# Mutating a helical minibinder against a bacterial PIN domain protein

The binder covered a surface of a bacterial PIN domain-containing protein made of two helical stretches and an adjoining loop, with nonpolar side chains set among charged ones. All structures and binding outcomes here came from computation, not measurement.

Target sequence: MFGSIGNTMLSPPKKIVIDTNVLVAALRSRSGWSFELLRQVGGDRFQHVLTVPLVMEYEDVQLRPGLVPLPEAAVHDVLDYLCATAIRQPVHFLWRPRLPDVKDDMVLEAAVNGQCACIVTWNVRDFAVASEFGLQVLDPKTFLNPSQGGWL

Starting binder, 64 residues: MSASVFRKAYKIMKKFDKAVEKELEKTDDEEEREILRKLAMILLNKMQELLEKYIEAKRKENKQ

Here is the predicted structure of the unmutated complex.
Amino acid sequence: MFGSIGNTMLSPPKKIVIDTNVLVAALRSRSGWSFELLRQVGGDRFQHVLTVPLVMEYEDVQLRPGLVPLPEAAVHDVLDYLCATAIRQPVHFLWRPRLPDVKDDMVLEAAVNGQCACIVTWNVRDFAVASEFGLQVLDPKTFLNPSQGGWL
Amino acid sequence: MSASVFRKAYKIMKKFDKAVEKELEKTDDEEEREILRKLAMILLNKMQELLEKYIEAKRKENKQ
Repeated sequence: MFGSIGNTMLSPPKKIVIDTNVLVAALRSRSGWSFELLRQVGGDRFQHVLTVPLVMEYEDVQLRPGLVPLPEAAVHDVLDYLCATAIRQPVHFLWRPRLPDVKDDMVLEAAVNGQCACIVTWNVRDFAVASEFGLQVLDPKTFLNPSQGGWL
Repeated sequence: MSASVFRKAYKIMKKFDKAVEKELEKTDDEEEREILRKLAMILLNKMQELLEKYIEAKRKENKQ
């Protein structure tokens, strides 16, 4: 029970975007840092951000044959949980140009539109441009383990 | 109203959005691209509304 929000005097949890490869890794193995990150979704250490394009990408990737060892119903349950616990950020057209020769990066778009602190991904080098938007890029292990500058 | 109705509508809009994306990949004309981008934004805004309604409907179903 929080009236005018009793947590105003506390640091708010940082907003992040979870890259698709982290979610896939989490659903393929329960013994890694990706799964640990997924376990903490809906908690109070961070708030994850989703946009409609990112939700569509999550669905498309997780339902590829042979990629995730879960029945389709379980994949949809995971997606429902992710959507229910997310900050569901509306997409602005200024932050999502689709260019014919450039891979659409729905993860970066979600992070910029959501004013996130961090993108969590196993492919940190793929997001080198994120620094131009003030975004930190961390793998799940680094993100989950406190460091002197790992959290924004 | 049941969550399945919103999910069905969302899936239809997703197919439409994917068709618009395919046309954008083919099109070099900037005027045509602008029209297609505006259409994509309309679709995404409606899908945002449907997603919100879906989540709310699922919440009510889980309470029953």

In the starting model, the binder's first helix presented R7 to target H76, K14 and K18 to the acidic E59/D60 patch, and E21 to loop residue R96. Its second helix laid L44, M47 and Q48 against target V52, with M41 at H92. Further along, binder L51, E52 and I55 surrounded target R88, and Y54 met D80. A script chose each round's mutations and applied them to the working design, the best one so far.

## Round 1: Y10→W + M47→A + Q48→L

These mutations probably impaired binding severely, according to the prediction, and were dropped. On helix 1, Y10 had only grazed the target, whereas W10 lay against V55, E59, L79 and C83 and hydrogen-bonded to E59. On helix 2, alanine lost methionine's contact with target V52 and M56. L48 kept V52 and reached P53, but gave up P90 and the hydrogen bond to R88's backbone. The binder also shifted pose, and no single mutation could be blamed.

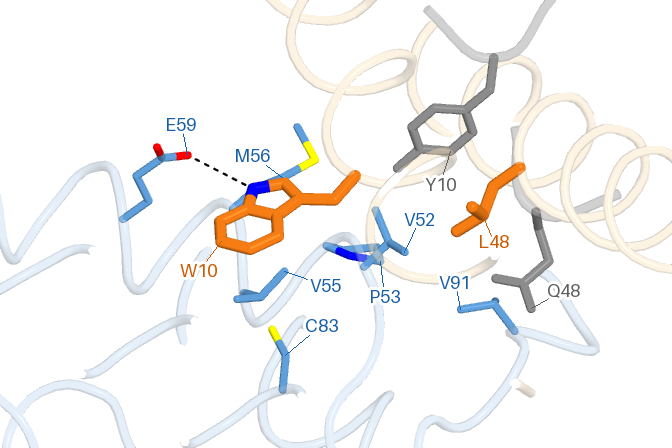
Y10→W and Q48→L near target V52, M56 and E59, with the old binder overlaid on the new pose (old side chains gray, new ones orange, target residues blue). Dashes in these pictures mark polar contacts in a single prediction; the description keeps to bonds found in a majority of the models.

## Round 2: Y54→H

With Y54→H swapped in, predicted binding ended up much like the working design's, so tyrosine stayed. Histidine preserved the hydrogen bond from helix 2 to target D80 but not the packing. Binder R7 traded its hydrogen bond to H76 for a salt bridge with D80. Either polar ring seemed an adequate partner for the aspartate.

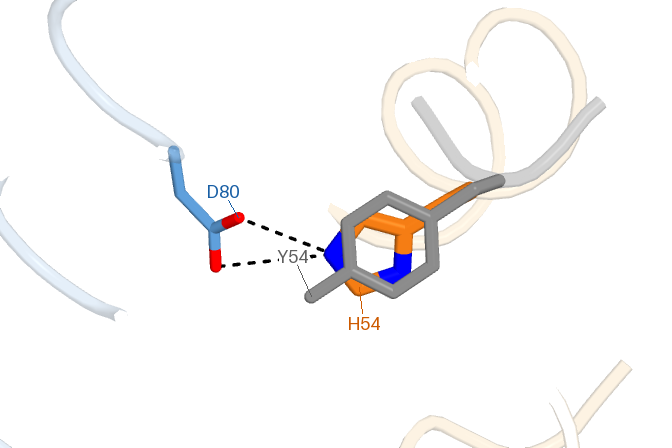
Y54→H beside target D80.

## Round 3: E21→Y + R33→L + L51→A

The computed outcome was a large loss against the working design, and the set was discarded. No reliable binding arrangement emerged. Tyrosine removed the charge that had paired with target R96, and alanine shortened the side chain resting on R88; binder R33 had held no lasting contact. Either interface change might have mattered.

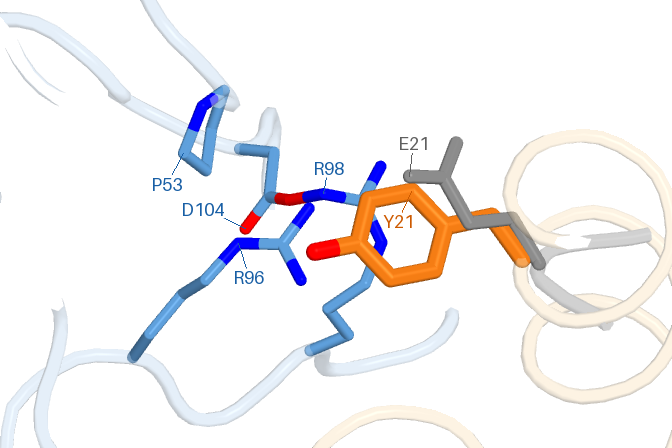
E21→Y near target R96 and R98, with the variant overlaid on the earlier pose.

## Round 4: K14→E + D17→E + L51→G

This trio had essentially no effect on predicted binding and was not kept. Reversing the charge at binder position 14 removed the salt bridges to target E59 and D60 and the packing on M56. E17 brushed F93 and R96 instead of M56, while G51 lost R88 and scarcely reached V52. The binder sat differently, and the contacts did not explain why such losses were tolerated.

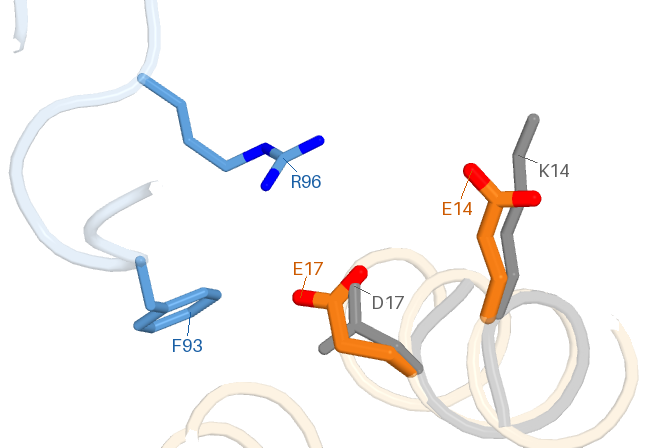
K14→E and D17→E with target F93 and R96, the old binder overlaid on the new pose.

## Round 5: E21→I + E25→Q + I55→D

Judging by the model, this variant may well have bound far less tightly, and it was set aside. Its placement was uncertain. Isoleucine could not replace E21's salt bridge to target R96, and aspartate put a charge where I55 had covered C83, A84 and R88, near the acidic D80. Both were plausible costs; binder E25 had made no stable contact.

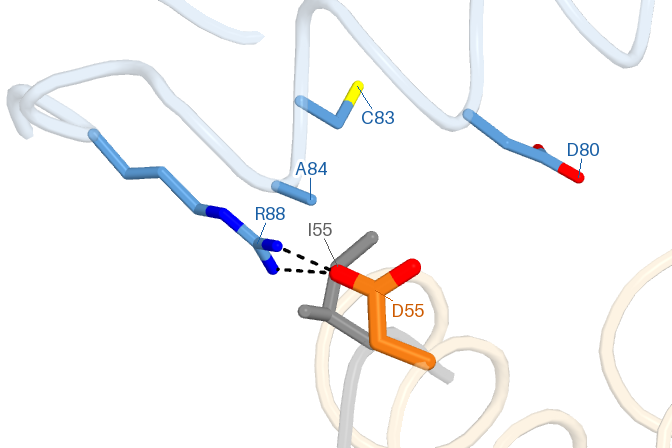
I55→D among target D80, C83, A84 and R88.

## Round 6: M41→L

M41→L probably made no difference to binding, as modelled, so methionine remained. This helix 2 position faced the target loop, where methionine had touched H92 and leucine met V91, F93 and L94. Binder R37 also gained a hydrogen bond to R96's backbone, and R7 a salt bridge to E59. The added contacts brought no evident benefit in this background.

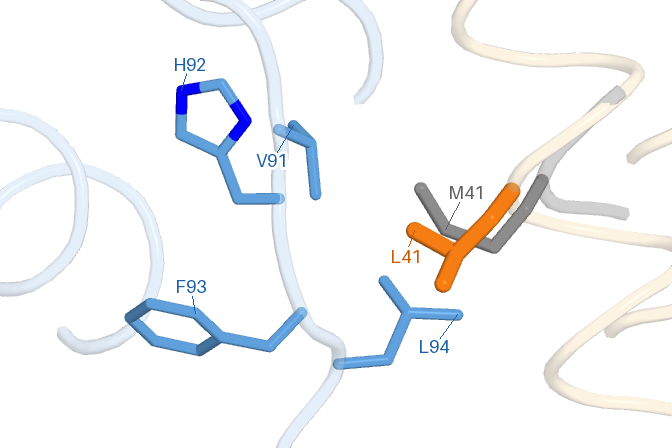
M41→L beside target V91, H92, F93 and L94.

## Round 7: E52→R

Swapping in E52→R left a far weaker predicted binder, with no dependable pose, and glutamate was retained. Binder E52 had rested against target R88 and formed a salt bridge with it. Arginine put like charges together, so repulsion and the loss of a polar partner were likely causes.

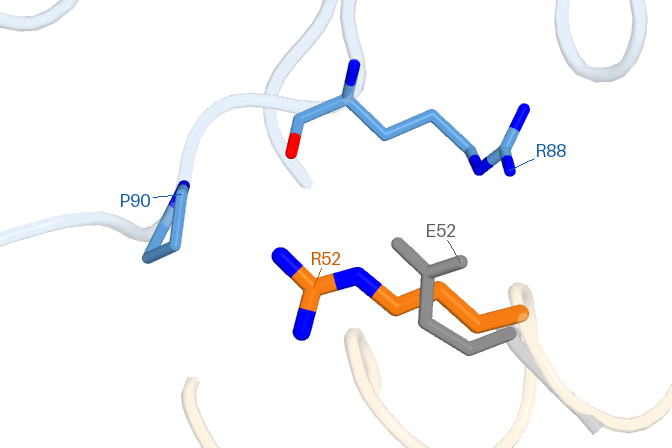
E52→R near target R88 and P90, with the variant overlaid on the earlier pose.

## Round 8: R7→N + R33→W + K58→R

Against the working design, the predicted result was a wash, and nothing was carried forward. N7 lost arginine's hold on target H76. W33 found new packing on W95 and R96, and R58 formed a salt bridge with D80, which lysine had only skimmed. Target R96 switched its salt bridge from binder E21 to E30. Gains and losses may have cancelled.

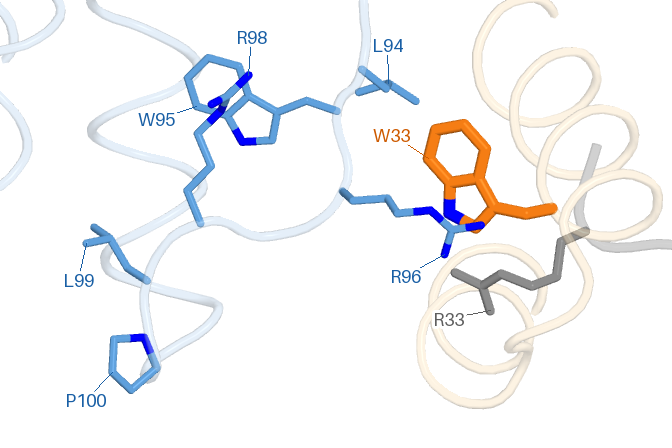
R33→W near target L94, W95 and R96.

## Round 9: R7→L + L51→Q + I55→W

This combination greatly weakened predicted binding and was rejected. The model could not settle on a pose. Leucine could not supply R7's hydrogen bond to target H76, glutamine made a contact with R88 more polar, and tryptophan may have crowded the C83/A84 surface. Their effects could not be separated.

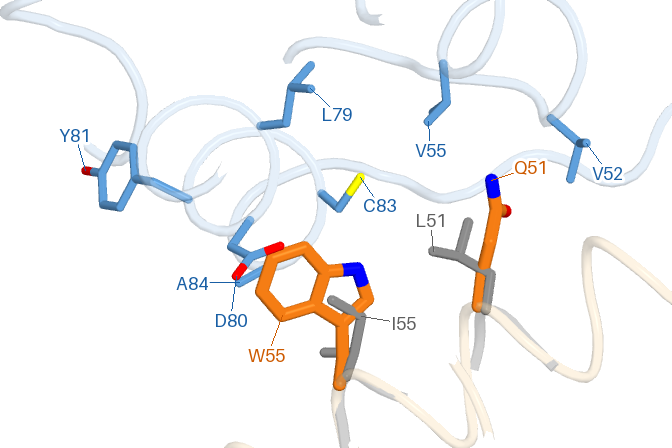
I55→W and L51→Q near target D80, C83 and A84, with the variant overlaid on the earlier pose.

## Round 10: E21→M + E52→T + I55→L

The prediction suggested that this variant bound much less tightly, so the working design stood. No trustworthy complex formed. The mutations removed the acids paired with target R96 and R88 and reshaped the side chain over C83 and A84. The lost polar pairings seemed likelier culprits than the conservative leucine.

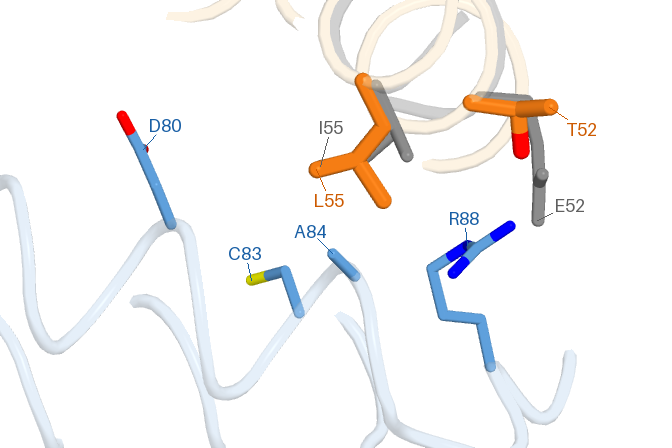
I55→L and E52→T near target C83, A84 and R88, with the variant overlaid on the earlier pose.

## Round 11: Y10→M + E21→D + M41→Y

These mutations probably improved binding, by the model's estimate, and became the working design. Flexible M10 settled against target V55, M56 and E59, where tyrosine had made only glancing contact. D21 preserved the R96 salt bridge, and Y41 touched H92 as methionine had. Elsewhere, binder R7 exchanged its H76 hydrogen bond for a D80 salt bridge, K18 lost D60, and M47 left M56. Better packing at position 10 was a plausible explanation, though not an isolated one.

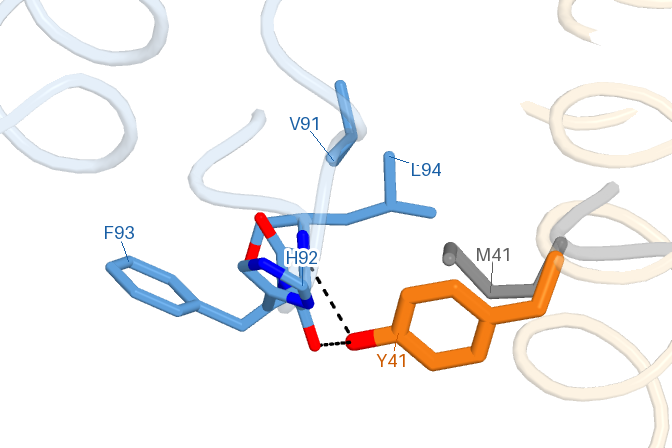
M41→Y beside target V91, H92, F93 and L94.

## Round 12: I55→L

With I55→L in place, the binder was expected to bind about as well as the working design, and isoleucine stayed. Leucine kept target C83 and R88 but lost A84. Binder K18 regained D60, while Q48 slipped off P90. The site apparently accepted either aliphatic shape, which pointed toward the other mutations in round 10.

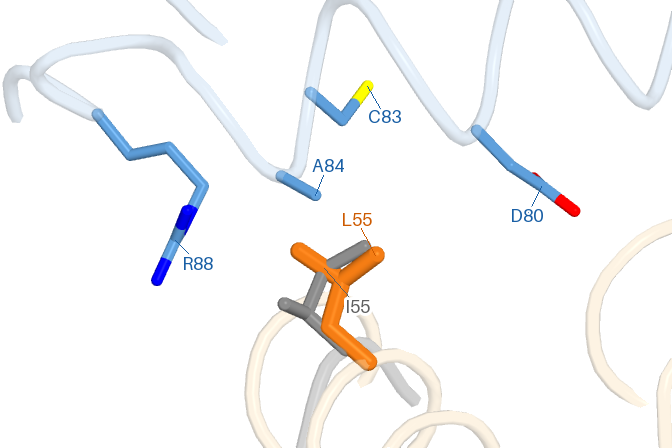
I55→L beside target C83, A84 and R88.

## Round 13: Q48→L + L51→N + K58→H

The modelled outcome was a large loss relative to the working design, and the set was dropped. No credible pose remained. Leucine could not make Q48's hydrogen bond to the backbone of target R88, asparagine replaced nonpolar packing on C83 and R88, and histidine was unlikely to sustain K58's salt bridge with D80. Any of these might have contributed.

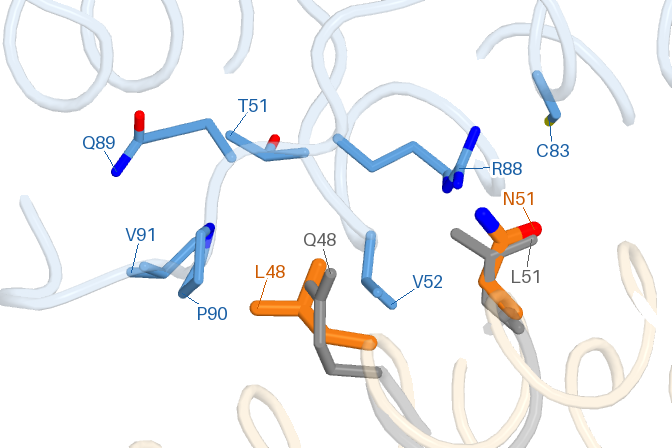
Q48→L and L51→N near target V52, C83 and R88, with the variant overlaid on the earlier pose.

## Round 14: Y41→L

Y41→L improved predicted binding and was adopted. Tyrosine had rested only on target H92, whereas leucine engaged V91, H92, F93 and L94, suggesting that a compact nonpolar side chain fitted the loop better. Leucine had merely matched methionine in round 6, so its advantage seemed to depend on the residue replaced or on the surrounding mutations.

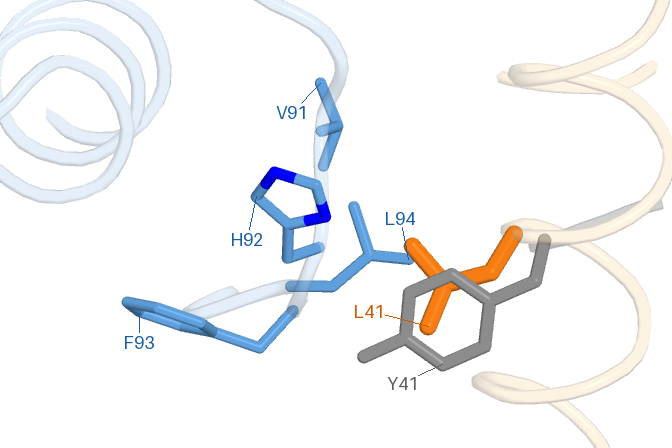
Y41→L against target V91, H92, F93 and L94.

## Round 15: M10→R

Taken alone, M10→R may well have loosened binding, the model indicated, so methionine was kept. Arginine formed a salt bridge with target E59 but gave up the packing on V55, M56 and E59, and binder K14 also stopped packing on E59. The new charge pair apparently did not repay the lost nonpolar contact.

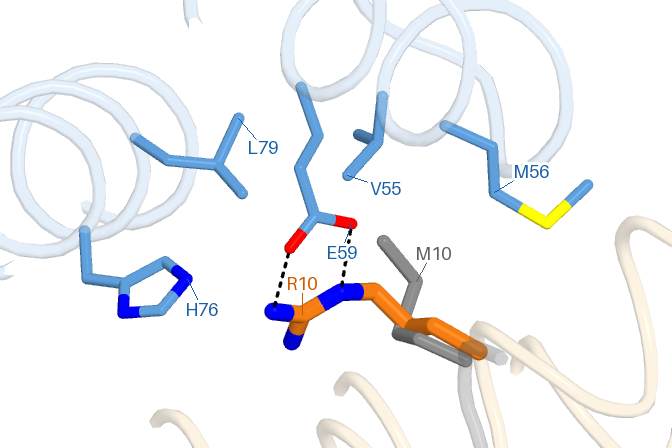
M10→R near target V55, M56 and E59.

## Round 16: L44→T + Q48→L + E52→N

These helix 2 mutations probably strengthened binding, as computed, and were carried forward. T44 kept target V52 and P53 and added V91. L48 lay against V52, R88 and P90 without glutamine's backbone hydrogen bond, and N52 replaced the R88 salt bridge with a hydrogen bond. Binder N45 gained a hydrogen bond to V91's backbone and L24 reached R96, while M10 and K14 lost some packing.

A closer fit along the loop may have helped, but the credit belonged to the set. Q48→L had also appeared in rounds 1 and 13, so its value could not be read from any one combination.

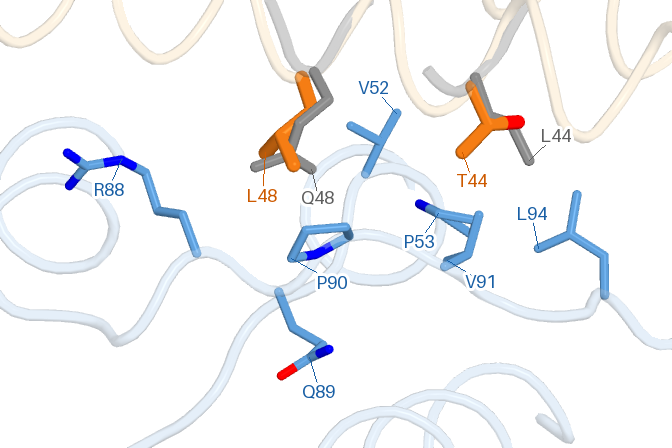
Q48→L and L44→T among target V52, P53, R88, P90 and V91.

## Round 17: R7→H + N45→L + L51→M

Once these were swapped in, the binder came out far weaker in the prediction, and they were discarded. It could not be placed reliably. Leucine removed the amide that had bonded to the backbone of target V91, a plausible cost. However, the side chains resting on H76 (position 7) and on C83 and R88 (position 51) had changed too.

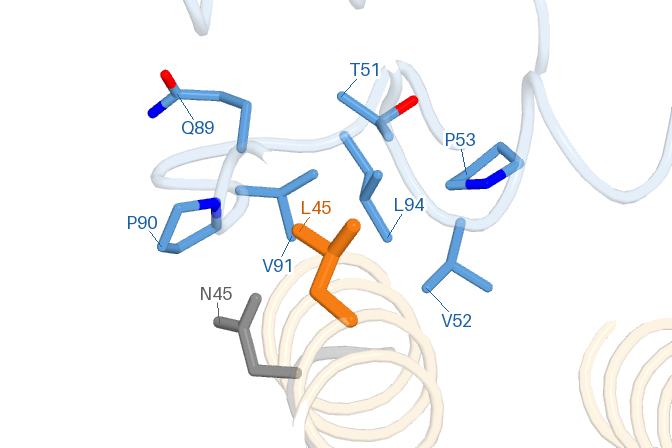
N45→L near target P90 and V91, with the variant overlaid on the earlier pose.

## Round 18: N52→L

The predicted outcome for N52→L was a large loss against the working design, with no convincing pose, so asparagine stayed. Leucine was similar in size but could not accept a hydrogen bond from target R88. Together with round 7, this suggested that binder position 52 needed an acceptor, though not necessarily a negative charge.

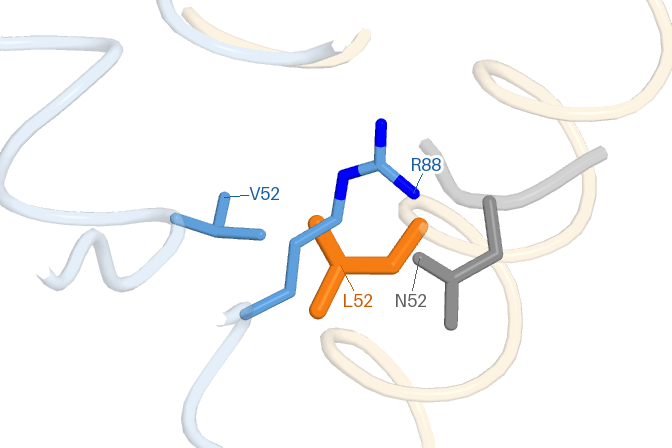
N52→L with target V52 and R88.

## The resulting design

The best design overall came from round 16 and carried Y10→M + E21→D + M41→L + L44→T + Q48→L + E52→N. It was predicted to bind far better than the starting binder, with a confidently modelled interface.

Final sequence: MSASVFRKAMKIMKKFDKAVDKELEKTDDEEEREILRKLALILTNKMLELLNKYIEAKRKENKQ

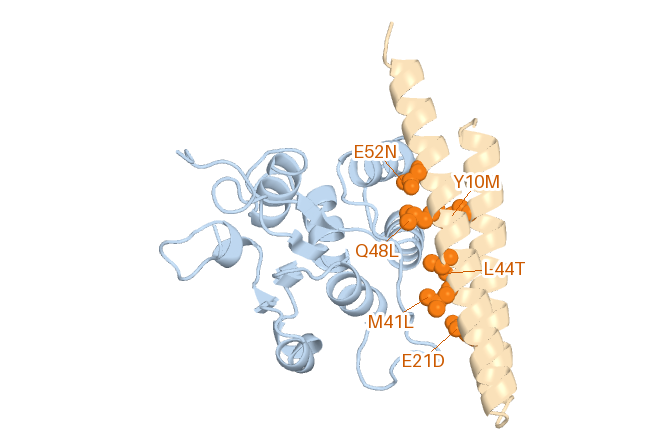
The final complex, with the target pale blue, the binder pale orange and the side chains changed from the start as orange spheres.

## What the target wanted from a binder

The predictions favored a largely nonpolar face on helix 2 with well-placed polar groups. Binder L41 fitted the target's V91–F93 loop, T44, M47 and L48 gathered around V52, and L51 and I55 covered C83 and R88. Leucine also served at 55. Position 52 gave the clearest polar preference: glutamate or asparagine suited target R88, while arginine and leucine each brought a large predicted loss. Binder N45 bonded to V91's backbone, and Y54 and K58 partnered D80, with histidine tolerated at 54.

On helix 1, the predictions favored methionine over arginine at 10, beside target M56, and an acid at 21 facing R96, although position 21 was never changed alone. Binder R7 and K14 made contacts but could be replaced in some combinations.

The main thing to avoid was leaving target R88 without a hydrogen-bond acceptor, followed by trading nonpolar packing near M56 for a charge pair. Aspartate or tryptophan at binder position 55, leucine at 45 and most replacements at 51 were also suspect, but only on the evidence of combined mutations.